Substitutions in a minibinder against a GyrI-like domain-containing protein

The target was a GyrI-like domain-containing protein from Tessaracoccus.

Target sequence: MTDTTDPTTPQVVNRDPATTAAVRAHERMDNLAQLYDRAFPALAEVLGQQGLEHGAPFGMYGPVDEGVVDIEIGFTTSAPVEPSGDVVPGQLPGGEYATMTHVGPYDGLGASWEALGQWIKEQGRTSGQTVFEVYTDDPVGSDPAALRTDLFWSLV

Starting minibinder: SEEDAGLPPEERLRRLWRRLLHLRAIYGLLIFAMNSDGSGLTFFEPEAAQKNGELSPEEKARRRKIIEEILKNLKADMEKRQKEYDEAMKEYN

Predicted starting complex, target first:
């Protein structure tokens, strides 16, 4: 029996859709640095100009083929953003997800995703195509060993 | 980095953290894809996973080589970004 008060243990949840402001790209993964360098400043500027409150940053990863990825990065928001430049309104899709919280430095994120994927198989479930991370803790004033990253992998 | 010069120290730190974290997440997913017997492909490259039994050894090797080159380039960029983040954290403290 999974303890629902221990977020580092994988579990199944249902999420409502979450409104986002996002930048989307279809790009080689080794060219993503330039995307990240321009996207978050643009997001912050547009949201500030429109007076929109935002929540945690997220990254949502679509299909990859031969190193080219569909990626969407941004923030959850209180209302849909008016499109401006590369910044568009979006959504973290609602539905059923396998989820767990990764605690600690970024180095272990791959292992956490692997553990979640293996757990889905152990549950006899089939993973879907929606994969995203939500970075719920502010690094300012936080112990890096305690930073949380919430992982979500859709189920079919 | 020059785009960050006018930001409050806390916001500059958060921006560097977001860049580093996303790149490290992608790097980890690629390592997972390379090292798995198919589970990483199902997660990360679902169309390639569907075709995995149909791909020639030549084609599998070509795909692996592309990923290896990407990992090399990403590692260098991640090391640069880790240094920028560490310097910003030290300045903040």
């Amino acid at each position: 029996m999974t303890d629902t008060t221990d977020p580092t243990t994988p579990q199944v949840v249902n999420r409502d859709p979450a409104t986002t402001a996002a930048v989307r790209a279809h790009e080689r993964m080794d060219n993503l640095a330039q995307l990240y360098d321009r996207a978050f400043p643009a997001l912050a500027e547009v949201l500030g100009q429109q007076g929109l409150e935002h929540g945690a940053p997220f990254g949502m990863y679509g299909p990859v083929d031969e190193g080219v990825v569909d990626i969407e990065i941004g923030f959850t928001t209180s209302a849909p953003v008016e499109p401006s430049g590369d910044v568009v309104p979006g959504q973290l899709p609602g539905g059923e997800y396998a989820t767990m919280t990764h605690v600690g430095p970024y180095d272990g994120l791959g292992a956490s995703w692997e553990a979640l994927g293996q757990w889905i198989k152990e549950q006899g479930r089939t993973s879907g195509q929606t994969v995203f991370e939500v970075y719920t803790d502010d690094p300012v004033g936080s112990d890096p060993a305690a930073l949380r990253t919430d992982l979500f992998w859709s189920l079919v | 980095s020059e785009e960050d010069a006018g930001l409050p120290p806390e916001e500059r730190l958060r921006r560097l953290w977001r860049r580093l974290l996303h790149l490290r997440a992608i790097y980890g997913l690629l390592i997972f894809a390379m090292n798995s017997d198919g589970s990483g492909l199902t997660f990360f490259e679902p169309e390639a996973a569907q075709k995995n039994g149909e791909l020639s050894p030549e084609e599998k090797a070509r795909r692996r080589k592309i990923i290896e080159e990407i990992l090399k380039n990403l590692k260098a960029d991640m090391e640069k970004r880790q240094k920028e983040y560490d310097e910003a954290m030290k300045e903040y403290n």

All structures and binding outcomes here are computer predictions, not measurements.

1. Arg14Tyr with Leu21Trp gave a poorer predicted binder than the start, which remained the working design. In the binder's first helix, Tyr14 lay against target Pro139, giving up arginine's salt bridge to Asp138 and contact with Val140. Trp21 kept target Tyr106 but traded Tyr135 for Leu147. The pose shifted, and either the lost charge or the added bulk could have been responsible.

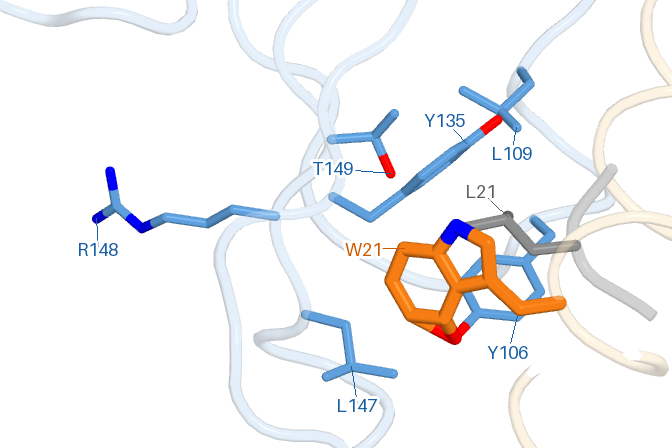
Leu21Trp near target Tyr106, Tyr135 and Leu147, with the old side chain gray, the new one orange and target residues blue. Here and below, any dashes link polar atoms that lie close in one sampled model; the description keeps to bonds found in a majority of the models.

2. Leu30Tyr and Leu74Gly were disfavored by the calculation. Tyr30 kept target Met29 and reached Val64, but in the third helix Gly74 lost leucine's contact with target Asp30. Glycine also tends to destabilize helices, which may have added to the cost.

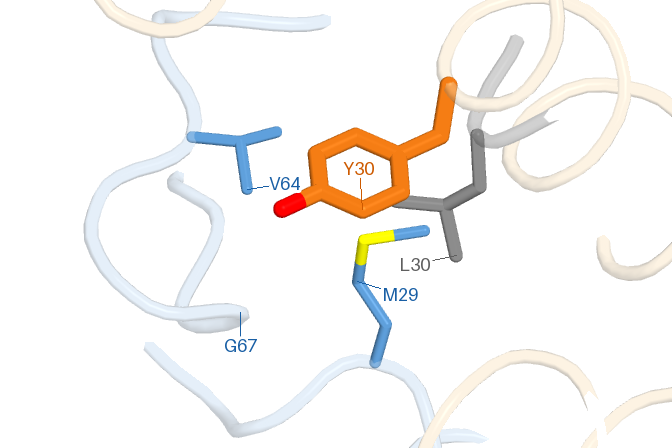
Leu30Tyr beside target Met29, Val64 and Gly67.

3. With Arg14Glu and Arg18Lys, predicted affinity was far lower. The model could not place this variant reliably, so only the old contacts offered clues. Arg14 had paired with target Asp138, which glutamate would probably repel, and Arg18 had rested on target Phe40 and Phe75.

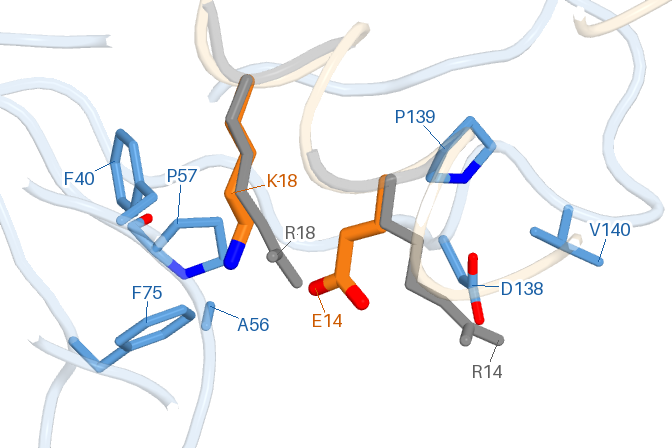
Arg14Glu and Arg18Lys laid onto the earlier pose, near target Phe40, Phe75, Asp138 and Val140.

4. Arg18Tyr plus Phe32Leu ranked about level with the working design and was not kept. Tyr18 held target Phe40 while exchanging Phe75 for Pro57. Binder Leu32 retained target Glu114 and added Trp113. Both new side chains found nonpolar partners, without a net predicted gain.

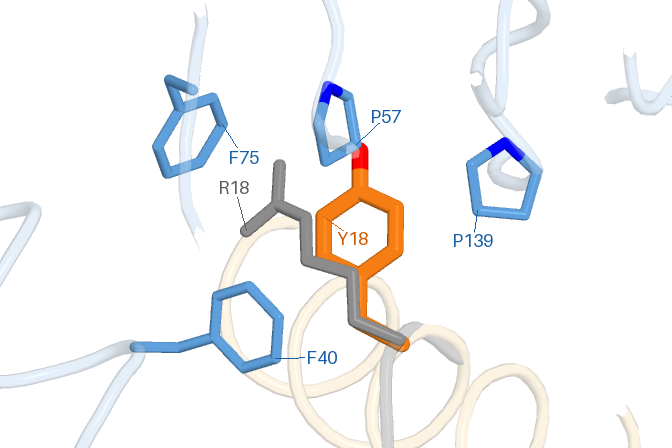
Arg18Tyr among target Phe40, Pro57 and Phe75.

5. Glu59Asp and Ile66Val left predicted affinity essentially unchanged, so the starting design stayed. Shortening binder residue 59 removed a close approach to the like-charged target Glu66, while Val66 only grazed the loop that isoleucine had leaned on. Small effects in the third helix may have canceled.

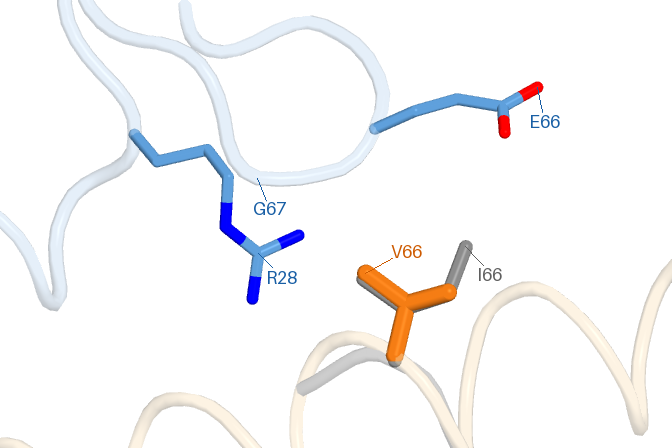
Ile66Val near target Arg28, Glu66 and Gly67.

6. The variant carrying Leu23Tyr and Ile70Thr ranked worse. Tyr23 made fuller contact with target Ala33 and Tyr36 than leucine had. However, Ile70 had covered target Arg28, Met29, Asp30 and Gly67, and the more polar threonine kept only Met29, a loss that plausibly outweighed the gain.

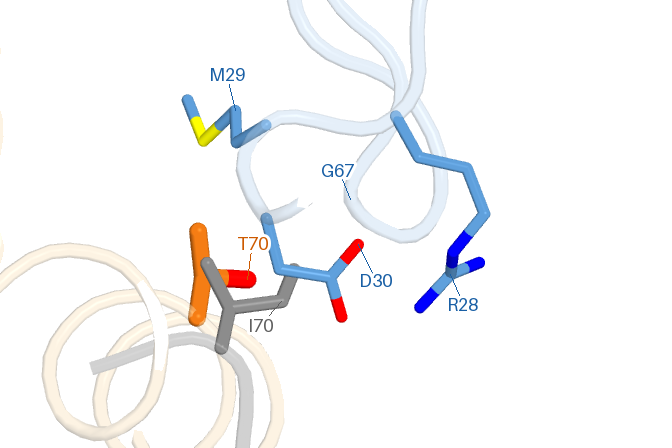
Ile70Thr facing target Arg28, Met29, Asp30 and Gly67.

7. Glu45Trp together with Arg81Leu was expected to hurt binding. Glu45, in a binder loop, had sat against target Val64, whereas tryptophan merely brushed that region. Leu81 could not replace arginine's salt bridge to target Asp37, and binder Arg63 also lost its bridge to target Glu66.

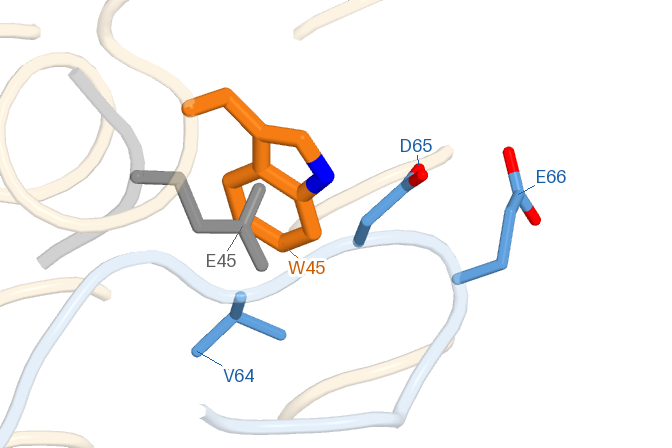
Glu45Trp beside target Val64, Asp65 and Glu66.

8. Arg14Val and Arg19Phe made a much poorer predicted binder, with no dependable pose. The arginines had formed salt bridges to target Asp138 and Asp37, respectively. Hydrophobic replacements could supply neither, a likely reason for the large drop.

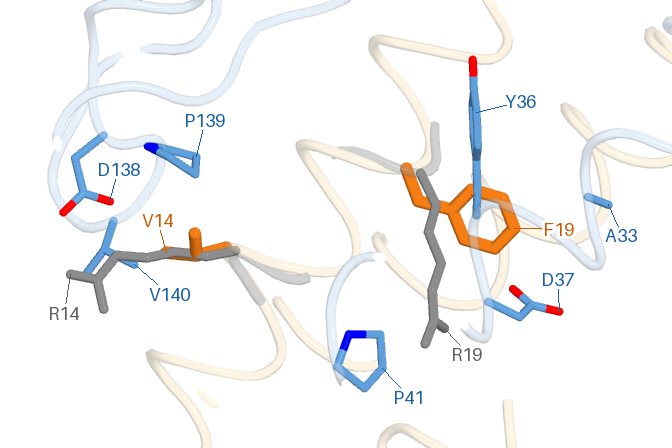
Arg14Val and Arg19Phe laid onto the earlier pose, near target Asp37, Pro41, Asp138 and Val140.

9. Arg15Gln with Phe32Leu was favored by the calculation and became the working design. Arg15 had rested on target Pro41, while glutamine contacted Phe40 and hydrogen-bonded to its backbone. Binder Leu32 stayed against target Glu114, and binder His22 gained a hydrogen bond to the backbone of target Phe58. Phe32Leu had also appeared in the neutral fourth variant, hinting that Gln15 mattered, though neither was tested alone.

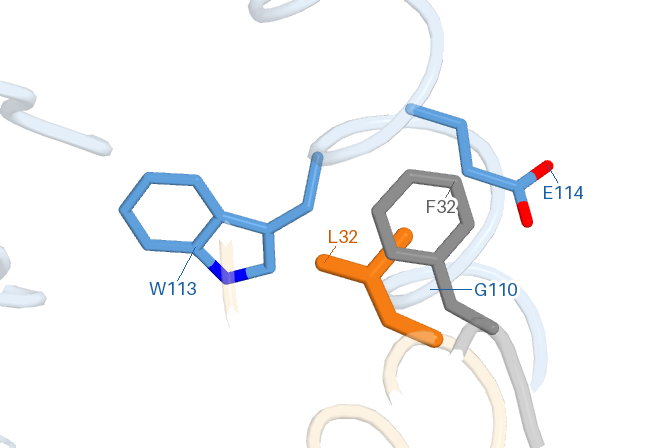
Phe32Leu near target Gly110, Trp113 and Glu114.

10. Predicted affinity fell with Glu45Gln and Ile66Pro. Gln45 picked up target Pro63 where glutamate now had no stable partner, but Pro66 lost target Glu66. Binder His22 also lost its bond to target Phe58. Proline lacks a backbone NH and may have distorted the third helix.

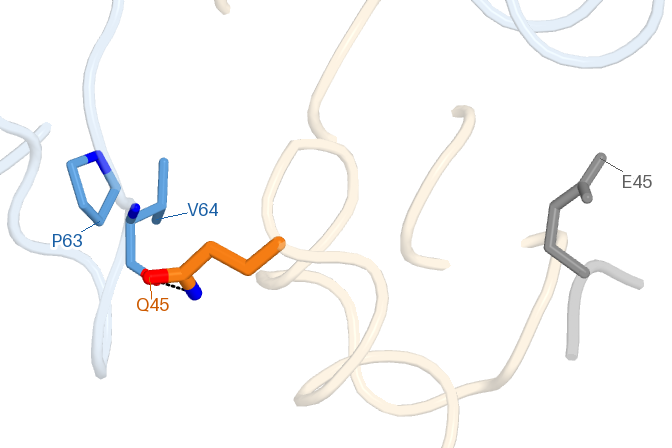
Glu45Gln near target Pro63 and Val64, with the old binder laid onto the new pose.

11. Arg19Leu and Leu29Phe also ranked worse. Leu19 kept target Tyr36 but exchanged Pro41 for Ala33, and Phe29 moved from target Tyr61 to Trp113. The binder shifted, pulling its His22 away from target Phe40 and Phe58. Arg19 had no salt bridge in this working design, so disturbed packing seemed the likelier explanation.

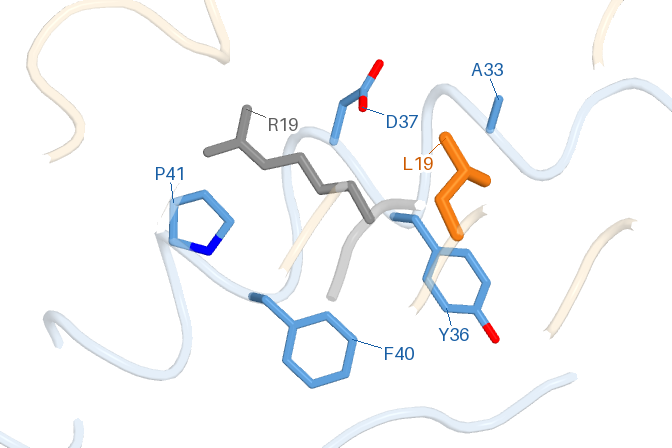
Arg19Leu near target Ala33, Tyr36, Asp37 and Pro41.

12. Arg18Tyr combined with Leu21Gln gave a better predicted binder, and both were carried forward. Tyr18 kept arginine's partners, target Phe40 and Phe75, and added Pro57, a patch well suited to an aromatic ring. Gln21 retained target Tyr106 but lost Tyr135. Arg18Tyr had brought no gain in the fourth variant, so the benefit may have depended on Gln21 or Gln15.

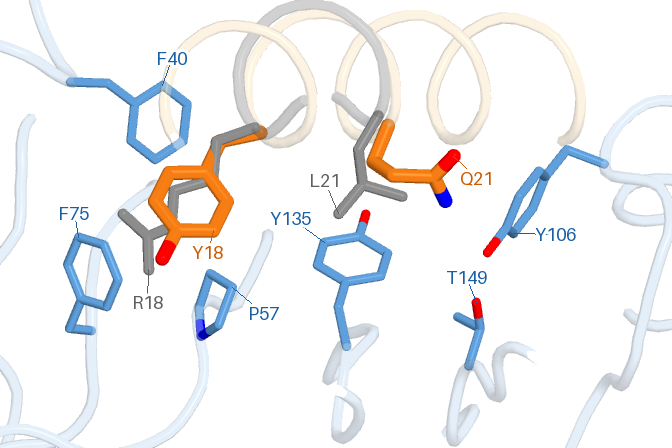
Arg18Tyr and Leu21Gln with target Phe40, Pro57, Phe75, Tyr106 and Tyr135.

13. The calculation disfavored Asp77Tyr with Arg81His. Tyr77 simply lay against target Ala33, as aspartate had. His81 reduced the salt bridge with target Asp37 to a hydrogen bond, suggesting that a shorter, mostly neutral side chain served this acid less well.

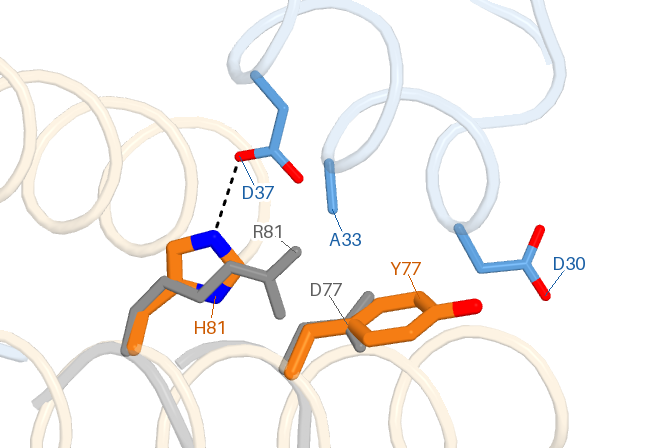
Asp77Tyr and Arg81His near target Asp30, Ala33 and Asp37.

14. For Gln21Tyr with Leu74Arg, predicted affinity was much lower. Tyr21 added target Tyr135 to its Tyr106 contact, and Arg74 stayed on target Asp30 while hydrogen-bonding to its backbone. These local gains did not explain the outcome. Losses nearby might have contributed: binder Glu69 lost its salt bridge to target Arg28, and binder Ile70 left Arg28 and Asp30.

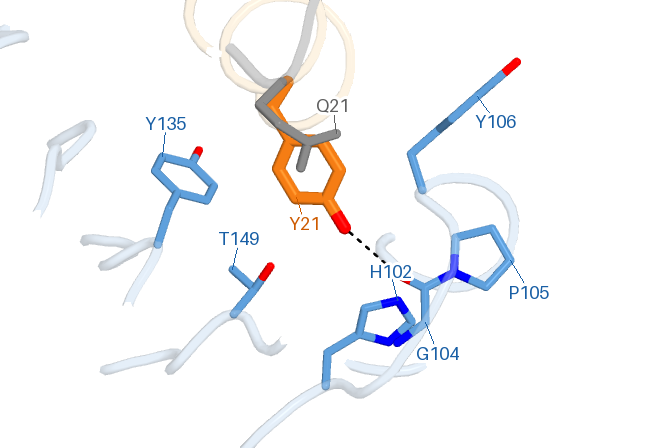
Gln21Tyr near target Tyr106, Tyr135 and Thr149.

15. Ile70Tyr and Arg81Lys ranked better, giving a new working design. Tyr70 gave up target Arg28 and Asp30 but kept Met29 and Gly67, hydrogen-bonding to the Gly67 backbone. Lys81 preserved the salt bridge to target Asp37. The pose shifted, bringing binder His22 into a backbone hydrogen bond with target Tyr36 and binder Ala25 against target Tyr61. This reseating may have compensated for salt bridges lost by binder Arg62 and Arg63.

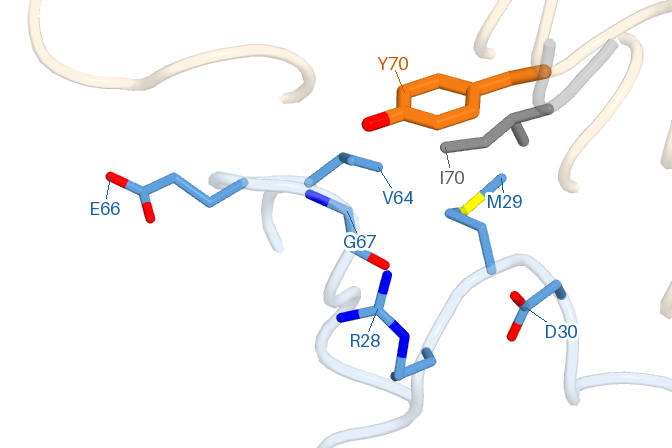
Ile70Tyr beside target Arg28, Met29, Asp30 and Gly67.

16. Leu32Asp with Leu41Ile was expected to weaken binding and was not kept. Binder Leu32 had nestled against target Trp113, Glu114 and Trp153. Aspartate abandoned the tryptophans and put a negative charge beside Glu114, which lost its hydrogen bond with binder Asn35. In the following binder loop, Ile41 lost leucine's contact with target Trp153. Both substitutions thus removed hydrophobic cover, a plausible cause.

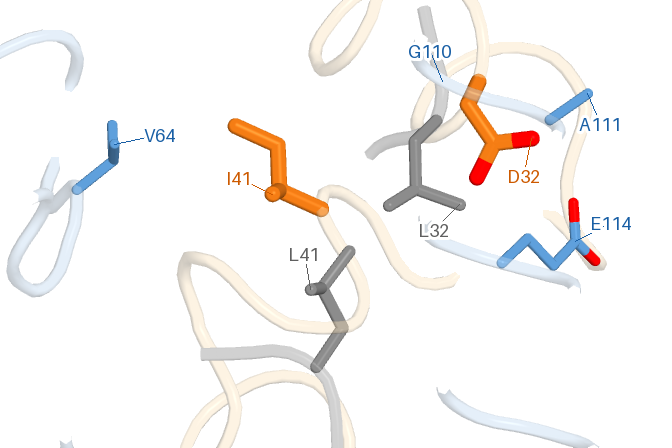
Leu32Asp and Leu41Ile near target Val64, Gly110 and Glu114, with the old binder laid onto the new pose.

The best design came from variant 15 and carried Arg15Gln, Arg18Tyr, Leu21Gln, Phe32Leu, Ile70Tyr and Arg81Lys. It was a far better predicted binder than the start, with a confidently modelled interface.

Final minibinder: SEEDAGLPPEERLRQLWYRLQHLRAIYGLLILAMNSDGSGLTFFEPEAAQKNGELSPEEKARRRKIIEEYLKNLKADMEKKQKEYDEAMKEYN

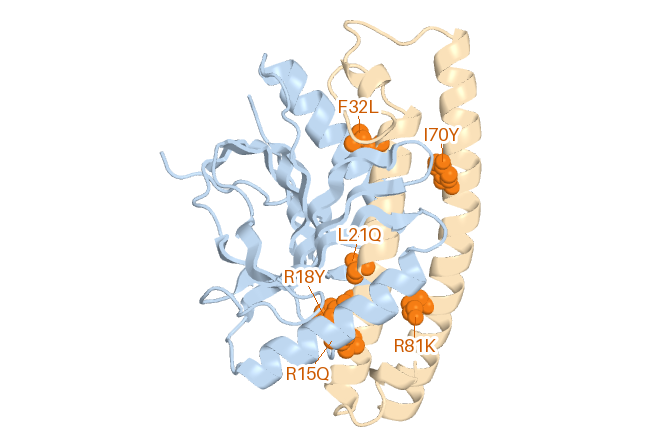
The final complex, with the target pale blue, the binder pale orange and side chains that differ from the start as orange spheres.

Because substitutions came in pairs, preferences at single positions remain inferences. The predictions favored a first helix laid along the target's aromatic residues: binder Tyr18 on Phe40, Pro57 and Phe75, binder Gln15 by Phe40, and binder Gln21 by Tyr135. The binder's His22, never substituted, sat among target Tyr36, Phe40, Phe58 and Tyr61. Leucines at binder positions 29, 32 and 41 suited the region around target Trp113 and Trp153, and binder Tyr70 offered both packing and a hydrogen bond at target Met29 and Gly67.

The calculation also favored positive charges facing the target's acids, with binder Arg14 at Asp138 and binder Arg19 and Lys81 at Asp37. It argued against removing those charges, placing an acid beside target Glu114, putting a large aromatic at binder position 21, replacing binder Leu74 with glycine or arginine, or introducing proline into the third helix.